Side-chain changes at a nanobody interface with a RelE/ParE family toxin

The starting design was a 120-residue nanobody (VHH), modelled against a strand and neighbouring helices of a type II toxin-antitoxin system RelE/ParE family toxin from Pseudonocardiales. All structures and binding outcomes described here were computed, and none was measured.

Target sequence: MYRVVTYPEASDQIDELPPHLLGDYARALDVLAAAPWDGPPHNANNPDAEVRRWLFGPLGVGQVLYLVLEREREVHVLRVVWLELPDD

Starting design: QVQLQESGGGLVQPGGSLRLSCAASGSISSKFIVGWYRQTPGNQRELVATITSRGYTDYADSLKGRFTISRENAENTVYLQMNSLKPEDTAIYYCKYWPLIYGPGGGIYWGQGTQVTVSS

Predicted complex (target, then binder):
Amino acid sequence: MYRVVTYPEASDQIDELPPHLLGDYARALDVLAAAPWDGPPHNANNPDAEVRRWLFGPLGVGQVLYLVLEREREVHVLRVVWLELPDD
Amino acid sequence: QVQLQESGGGLVQPGGSLRLSCAASGSISSKFIVGWYRQTPGNQRELVATITSRGYTDYADSLKGRFTISRENAENTVYLQMNSLKPEDTAIYYCKYWPLIYGPGGGIYWGQGTQVTVSS
């Protein structure tokens, strides 16, 4: 298991996360704590980079941007963003 | 550090109710997420409900309407009210605390679990 650490910017973003995405976000972090390298690289031109992204929520509207520190066995959550979809 | 203690589990008949408690002690963050999970033998832990330090909640779709997560602001305690219990709700229930901080005390914390058994 990796230790998950939340950067101040991500903490503020998660604090504003819409309630309907909250469960999906929690599940995403469970996966990141177990297998953080399964997420695609943030920069496709550098696929081995430690900065990665993980999609969550309906239609993949949410994204966790995170850093893997393998030596430390840590995942640093850098940003959490999402698209606001119209109610329909 | 943070320690979590679940309580309130037990044996109950189908249709009954239980209230689980997750008491946190130690250095509690002002920003956090708490989740209730459950696990049956041979399966992975399943997320049941979540609540944030701001009081926002979310539930697994299959449990919506039967389970309610809440927190007591003054006591660092999160509750799971389980109503209309069914035999398939039989599991070990765990709470998970997730401080939303960078510094010391960051990470993910789990309780040791409390058994809920729903049986006629």

Residues were numbered sequentially along each chain, not by an antibody scheme. The binder's CDR3 ran along the target strand, pairing the backbones of Ile101 and Tyr102 with target Thr6, and that of Gly107 with target Val4. Binder Trp98 rested against target Val4, Tyr25 and Leu29, while binder Ile33, Thr50, Thr52 and Asp58 surrounded target Leu22. Binder Lys31 and Lys96 formed salt bridges with target Asp12 and Asp30, respectively. Each step applied script-chosen changes to the best design so far, termed the working design.

1. In simulations of the complex, the R54G, D58E, G107P variant bound far less favorably than the working design. Binder Arg54, Asp58 and Gly107 had hydrogen-bonded to the target backbone at Asp15, Gly23 and Val4, respectively. The variant could not be placed reliably and was discarded, with no single change identifiable as the cause.

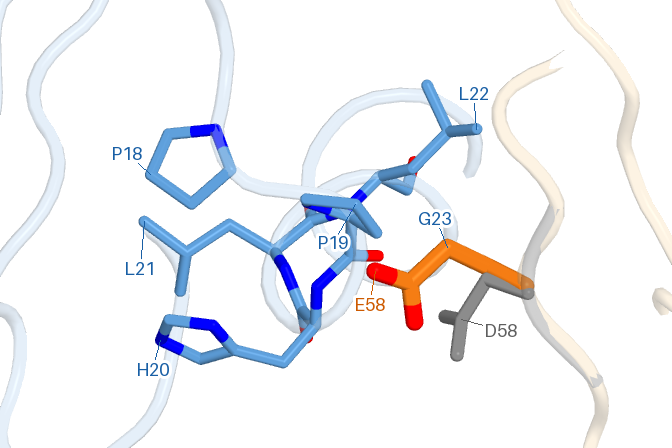
D58E overlaid on the earlier pose near target Leu22 and Gly23, with the old side chain gray, the new one orange and target residues blue. In every panel, a dashed line is a polar contact in that particular model; the text goes by what most predictions agree on, which may be fewer bonds.

2. The T57I, K96G, G105F variant showed much poorer predicted binding and was dropped. Binder Thr57 and Gly105 had only grazed the target, whereas Lys96 had paired with target Asp30. Losing that salt bridge was a plausible cause, although K96G was never tested alone.

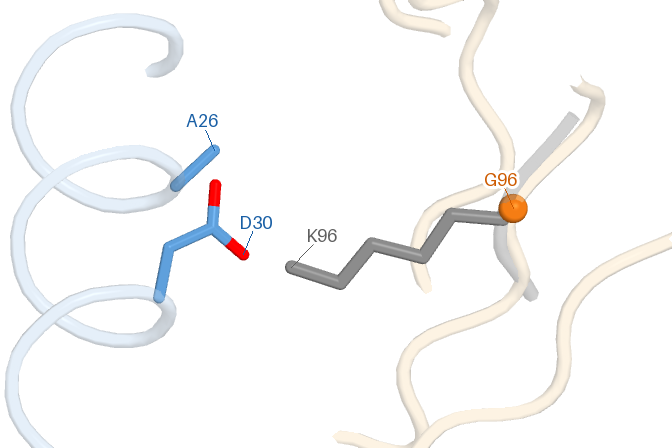
K96G overlaid on the earlier pose, beside target Ala26 and Asp30.

3. After I33T, the binder was predicted to bind far more loosely. Binder Ile33 had lain against target Leu22 and Tyr25. Threonine, being smaller and more polar, probably covered this hydrophobic patch poorly, and the isoleucine was retained.

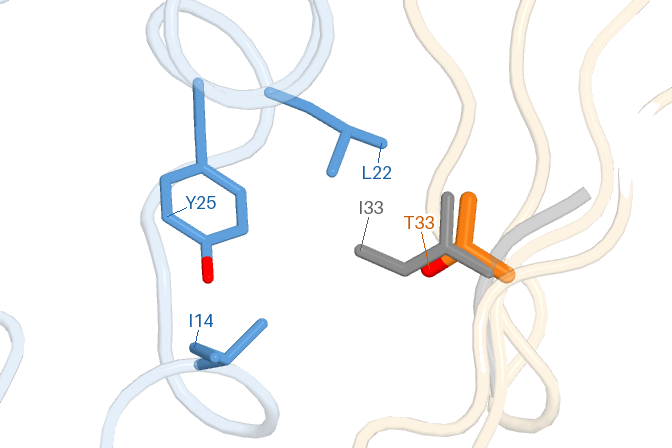
I33T overlaid on the earlier pose, with target Ile14, Leu22 and Tyr25.

4. In silico, the R54G, D58E variant's affinity declined sharply relative to the working design. This rejected pair was therefore damaging even without G107P. Glycine removed the side chain that had met target Asp15, and the longer glutamate may have fitted poorly against target Leu22 and Gly23.

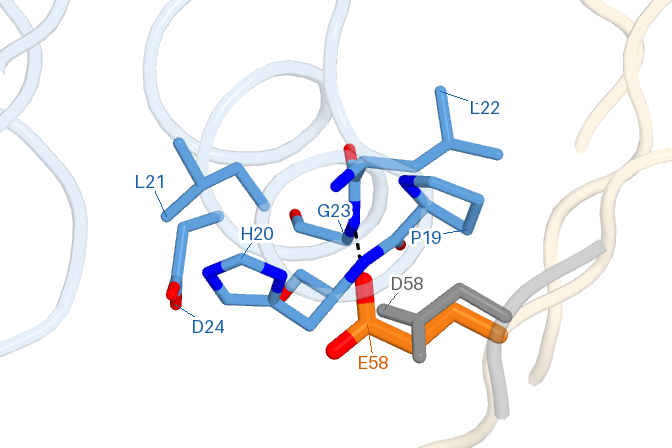
D58E beside the target segment from Pro19 to Asp24.

5. In simulations, the G107D variant bound far less favorably than the working design and was set aside. Binder Gly107 had paired with the backbone of target Val4. Aspartate may have disturbed that close approach in this version of the loop, but no dependable pose emerged to confirm it.

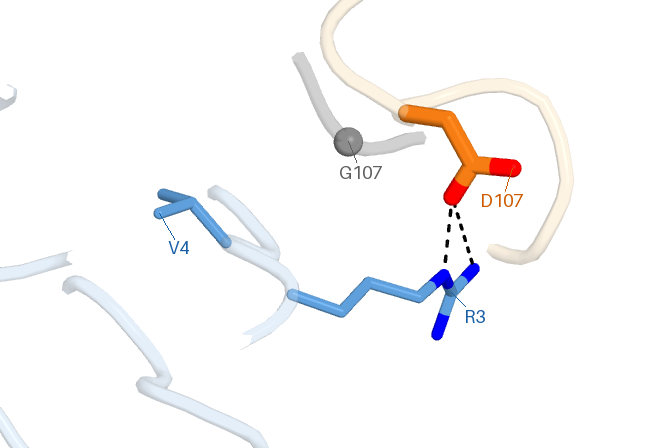
G107D beside target Arg3 and Val4.

6. The Y102M, G103W, G105Y variant showed much poorer predicted binding and was not kept. Binder Tyr102 had rested on target Val5 and Tyr7, while both glycines had merely brushed target Arg3. Either losing the aromatic ring or crowding a flexible loop with large residues could have been responsible.

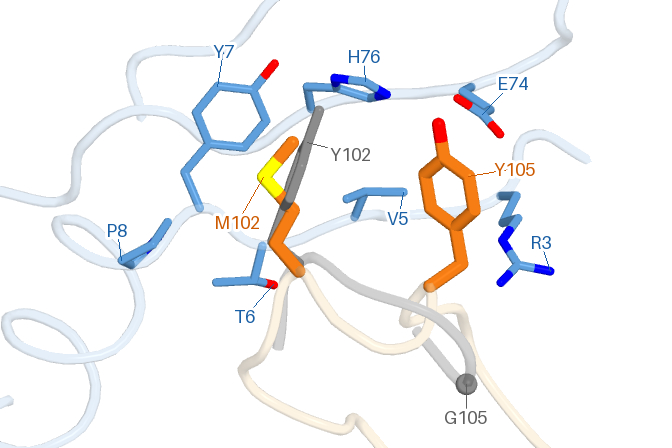
Y102M and G105Y near target Arg3, Val5, Thr6 and Tyr7.

7. After G107P alone, the binder was expected to bind more loosely, though the decline was smaller than in step 1. Proline lacks an amide hydrogen and restricts the backbone, either of which could have upset the pairing with target Val4. The glycine stayed.

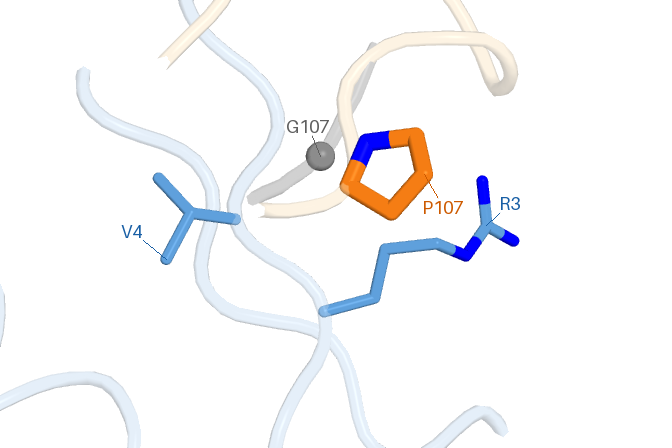
G107P beside target Arg3 and Val4.

8. In silico, the Y102K variant's affinity fell far below that of the working design, and the tyrosine was kept. Lysine could in principle make the same backbone bond to target Thr6. The result therefore suggested that the ring's packing against target Val5 and Tyr7 mattered in itself.

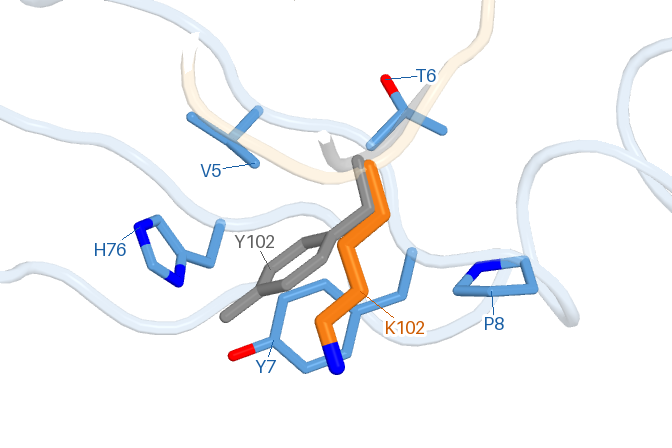
Y102K with target Val5, Thr6, Tyr7, Pro8 and His76.

9. In simulations, the T50W, L100Q variant bound far less favorably than the working design and was rejected. Binder Thr50 had touched target Leu22, and binder Leu100 had nestled against target Ser11 and Ile14. Tryptophan may have been too bulky for the first site, or glutamine too polar for the second.

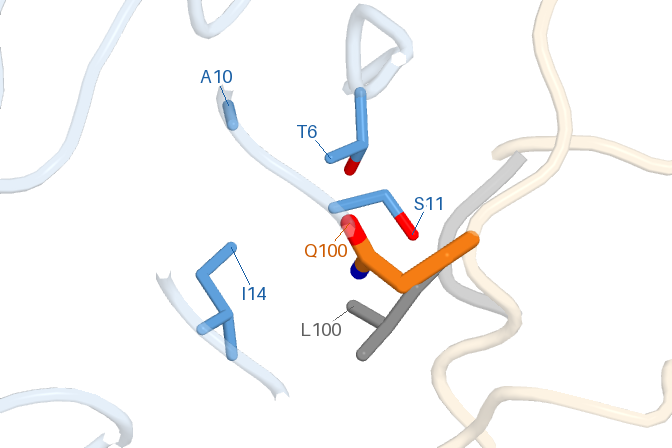
L100Q overlaid on the earlier pose, near target Thr6, Ser11 and Ile14.

10. The K31Y, D58L variant showed much poorer predicted binding and was discarded. Tyrosine could not reproduce the salt bridge from binder Lys31 to target Asp12, and leucine had no side-chain group to hydrogen-bond with the backbone of target Gly23. Either loss might have explained the decline.

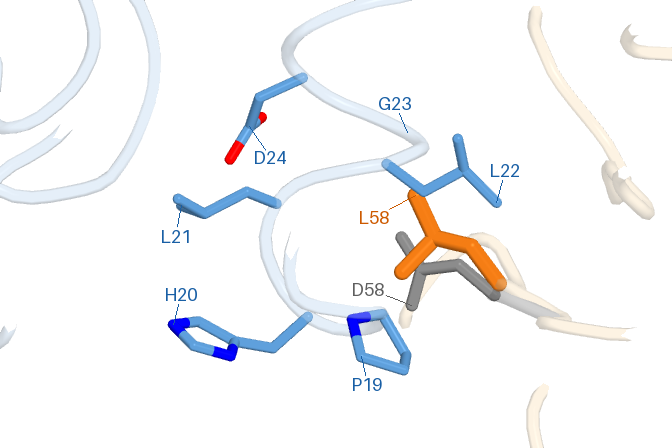
D58L overlaid on the earlier pose, near target His20, Leu22 and Gly23.

11. After W98A, the binder was predicted to bind far more tightly, and this variant became the working design. Alanine gave up the tryptophan's packing against target Val4, Tyr25 and Leu29, scarcely reaching the last. Elsewhere, binder Asp58 gained contact with target His20, binder Ile108 met target Leu29, and binder Lys96 hydrogen-bonded to the backbone of target Ala26. Removing the large ring may have let this particular design settle differently.

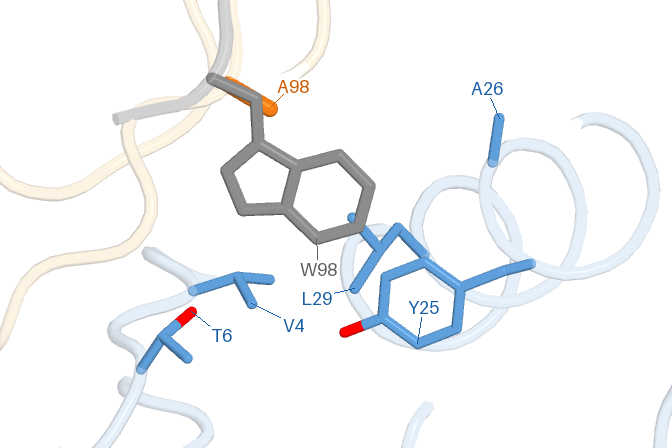
W98A among target Val4, Tyr25, Ala26 and Leu29.

12. In silico, the G106A, I108Q variant's affinity improved over the working design, and both changes were carried forward. Binder Ala106 kept the backbone bond to target Arg3 and added packing against target Val5. Binder Gln108 exchanged hydrophobic contacts for hydrogen bonds to the target backbone at Tyr2 and Val4. Together these gains apparently outweighed the loss of bonds from binder Lys96 and Gly103 to target Ala26 and Arg3, respectively.

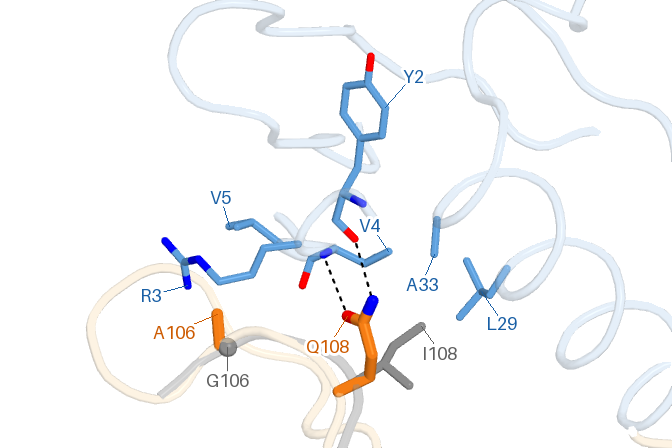
I108Q and G106A along the target segment from Tyr2 to Val5.

13. In simulations, the S53N, Q108W variant bound far less favorably than the working design and was dropped. Binder Ser53 had made only marginal contact with target Asp15. The likelier cause was replacing the glutamine amide, which had bonded to target Tyr2 and Val4, with a bulky ring, although the two changes were not separated.

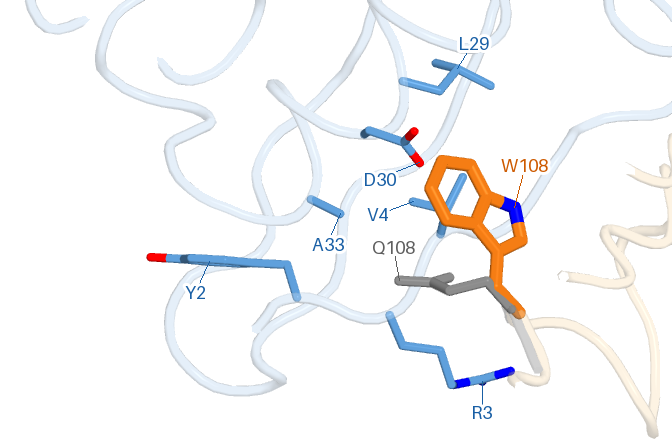
Q108W near target Tyr2, Val4, Leu29 and Ala33.

14. The I101L variant showed essentially unchanged predicted binding and was not adopted. Leucine preserved the backbone pairing with target Thr6, and binder Leu100 gained packing against target Ser11. A position acting through its main chain could reasonably tolerate so conservative a swap.

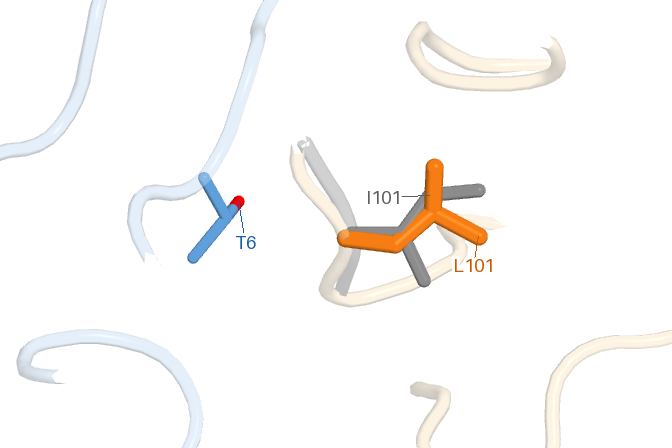
I101L beside target Thr6.

15. After Y56S, A98W and G105D, the binder was predicted to bind more tightly, and all three changes entered the working design. The restored Trp98 lay against target Val4, Leu29 and Asp30, without its original contact with target Tyr25. Binder Ser56 largely gave up the packing against target Pro19, and binder Asp105 made no lasting contact. Binder Lys31 gained a salt bridge to target Asp15, whose backbone bond with binder Arg54 was lost, and binder Gly103 regained its bond to target Arg3. Taken with step 11, this suggested that the value of tryptophan depended on its surroundings, though the accompanying changes might instead have carried the gain.

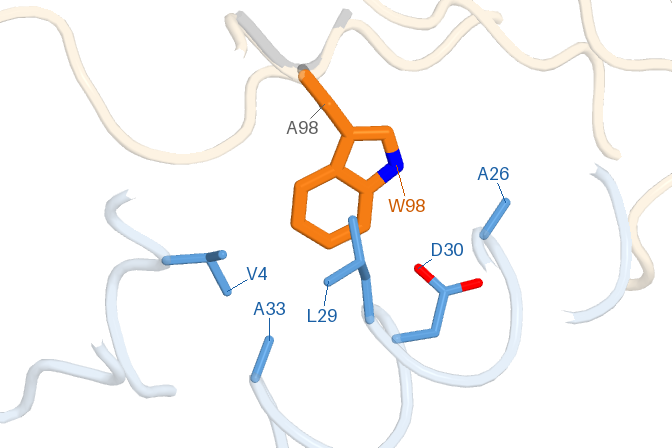
A98W among target Val4, Ala26, Leu29, Asp30 and Ala33.

16. In silico, the R54E variant's affinity was on par with the working design, which kept its arginine. Glutamate still leaned on target Asp15, but replaced a salt bridge with two neighbouring negative charges. Binder Trp98 also traded contact with target Val4 for target Ala26. The contacts did not explain why the charge reversal was tolerated.

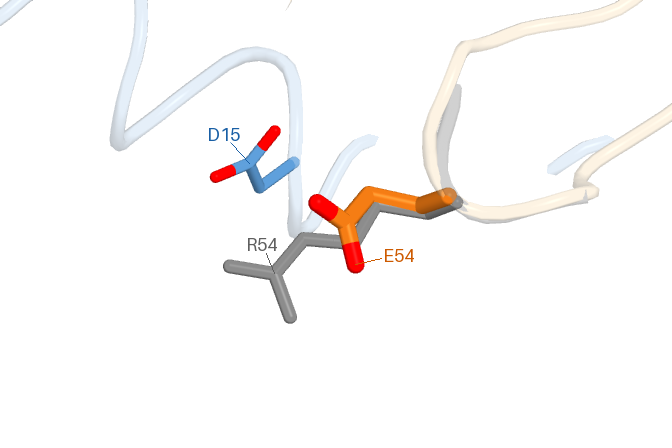
R54E beside target Asp15.

17. In simulations, the I33N, I51F variant bound far less favorably than the working design and was rejected. Binder Ile51 had hardly reached the target, whereas Ile33 had covered target Leu22 and Tyr25. As in step 3, a polar residue probably suited that patch poorly, although the phenylalanine might also have disturbed the binder's fold.

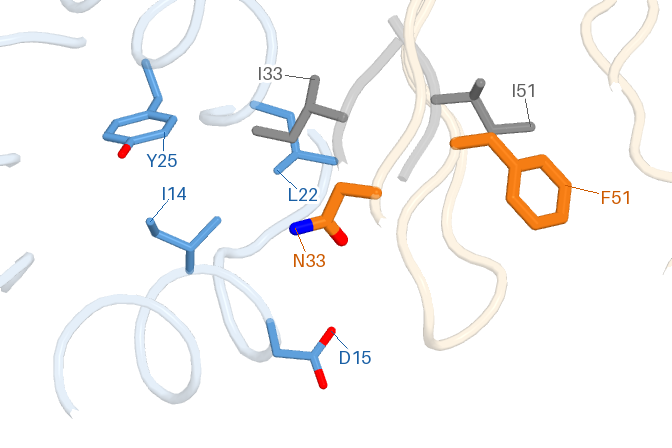
I33N and I51F with target Ile14, Asp15, Leu22 and Tyr25.

18. The T52M variant showed about the same predicted binding and was not retained. Methionine kept the contact with target Leu22 and extended to target Asp15. Binder Ser56 met target Pro19, while binder Asp58 shifted its packing from target Leu22 to Gly23. The longer side chain thus seemed to rearrange contacts without net benefit.

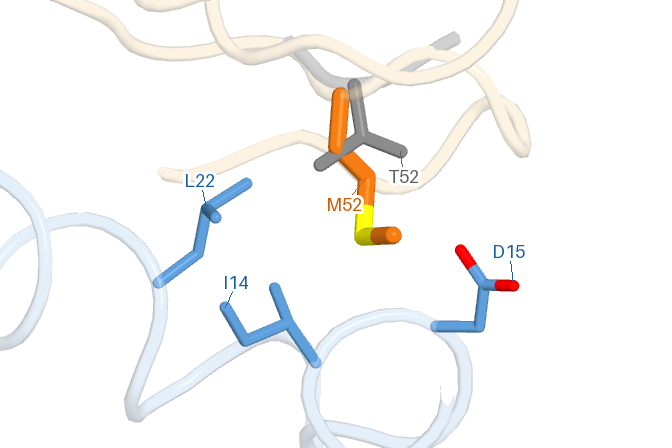
T52M with target Ile14, Asp15 and Leu22.

19. After P104G, A106D and G107E, the binder was expected to bind much as before, and the working design stood. Binder Asp106 formed a salt bridge with target Arg3 and still touched target Val5. Binder Glu107 lay against target Arg3 but lost the backbone pairing with target Val4, and binder Gly104 made no persistent contact. Binder Leu100 lost its packing against target Thr6, and binder Gly103 its bond to target Arg3. The new charge pair may have offset these losses, which could explain the contrast with G107D.

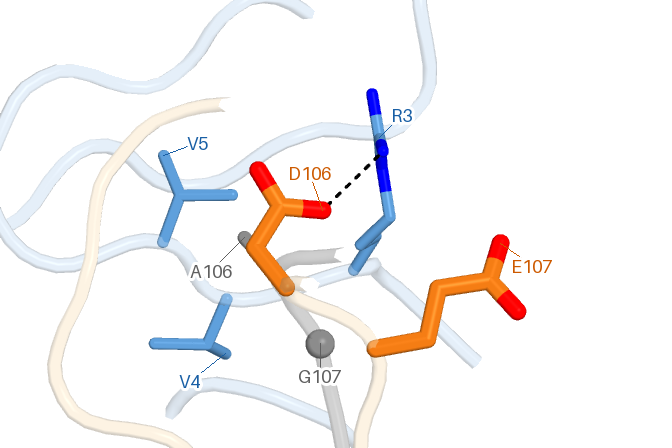
A106D and G107E beside target Arg3, Val4 and Val5.

The best design overall came from step 15. It differed from the start by Y56S, G105D, G106A and I108Q, with position 98 having returned to tryptophan. Its interface was modelled with confidence, and its predicted binding was far better than that of the starting design.

Final design: QVQLQESGGGLVQPGGSLRLSCAASGSISSKFIVGWYRQTPGNQRELVATITSRGSTDYADSLKGRFTISRENAENTVYLQMNSLKPEDTAIYYCKYWPLIYGPDAGQYWGQGTQVTVSS

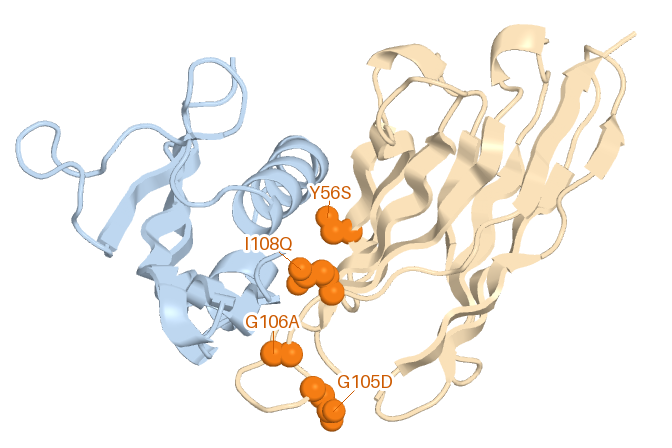
The final complex, with the target pale blue, the binder pale orange and side chains that differ from the start shown as orange spheres.

Along the target strand, the predictions favored a CDR3 paired through the backbones of binder positions 101, 102 and 107, with an aromatic side chain at 102. Alanine at 106 and glutamine at 108 were favored together, adding a small hydrophobic contact and bonds to the target backbone. Against the helices, the preferred design kept hydrophobic Ile33 on target Leu22 and Tyr25, and Leu100 on target Ile14. It also kept binder Lys31 and Lys96 opposite target aspartates, with compact Thr50 and Asp58 beside target Leu22, although positions 31, 50, 58, 96 and 100 were only ever changed in combination.

The predictions argued against polar residues at binder position 33, lysine at 102, and aspartate or proline introduced alone at 107. Combinations that removed either interface lysine, replaced Asp58, or put tryptophan at 50 or 108 also fared poorly. Binder positions 52, 54 and 101 each tolerated the single change tried, and position 98 accommodated either alanine or tryptophan, so its side chain was best judged together with the rest of the design.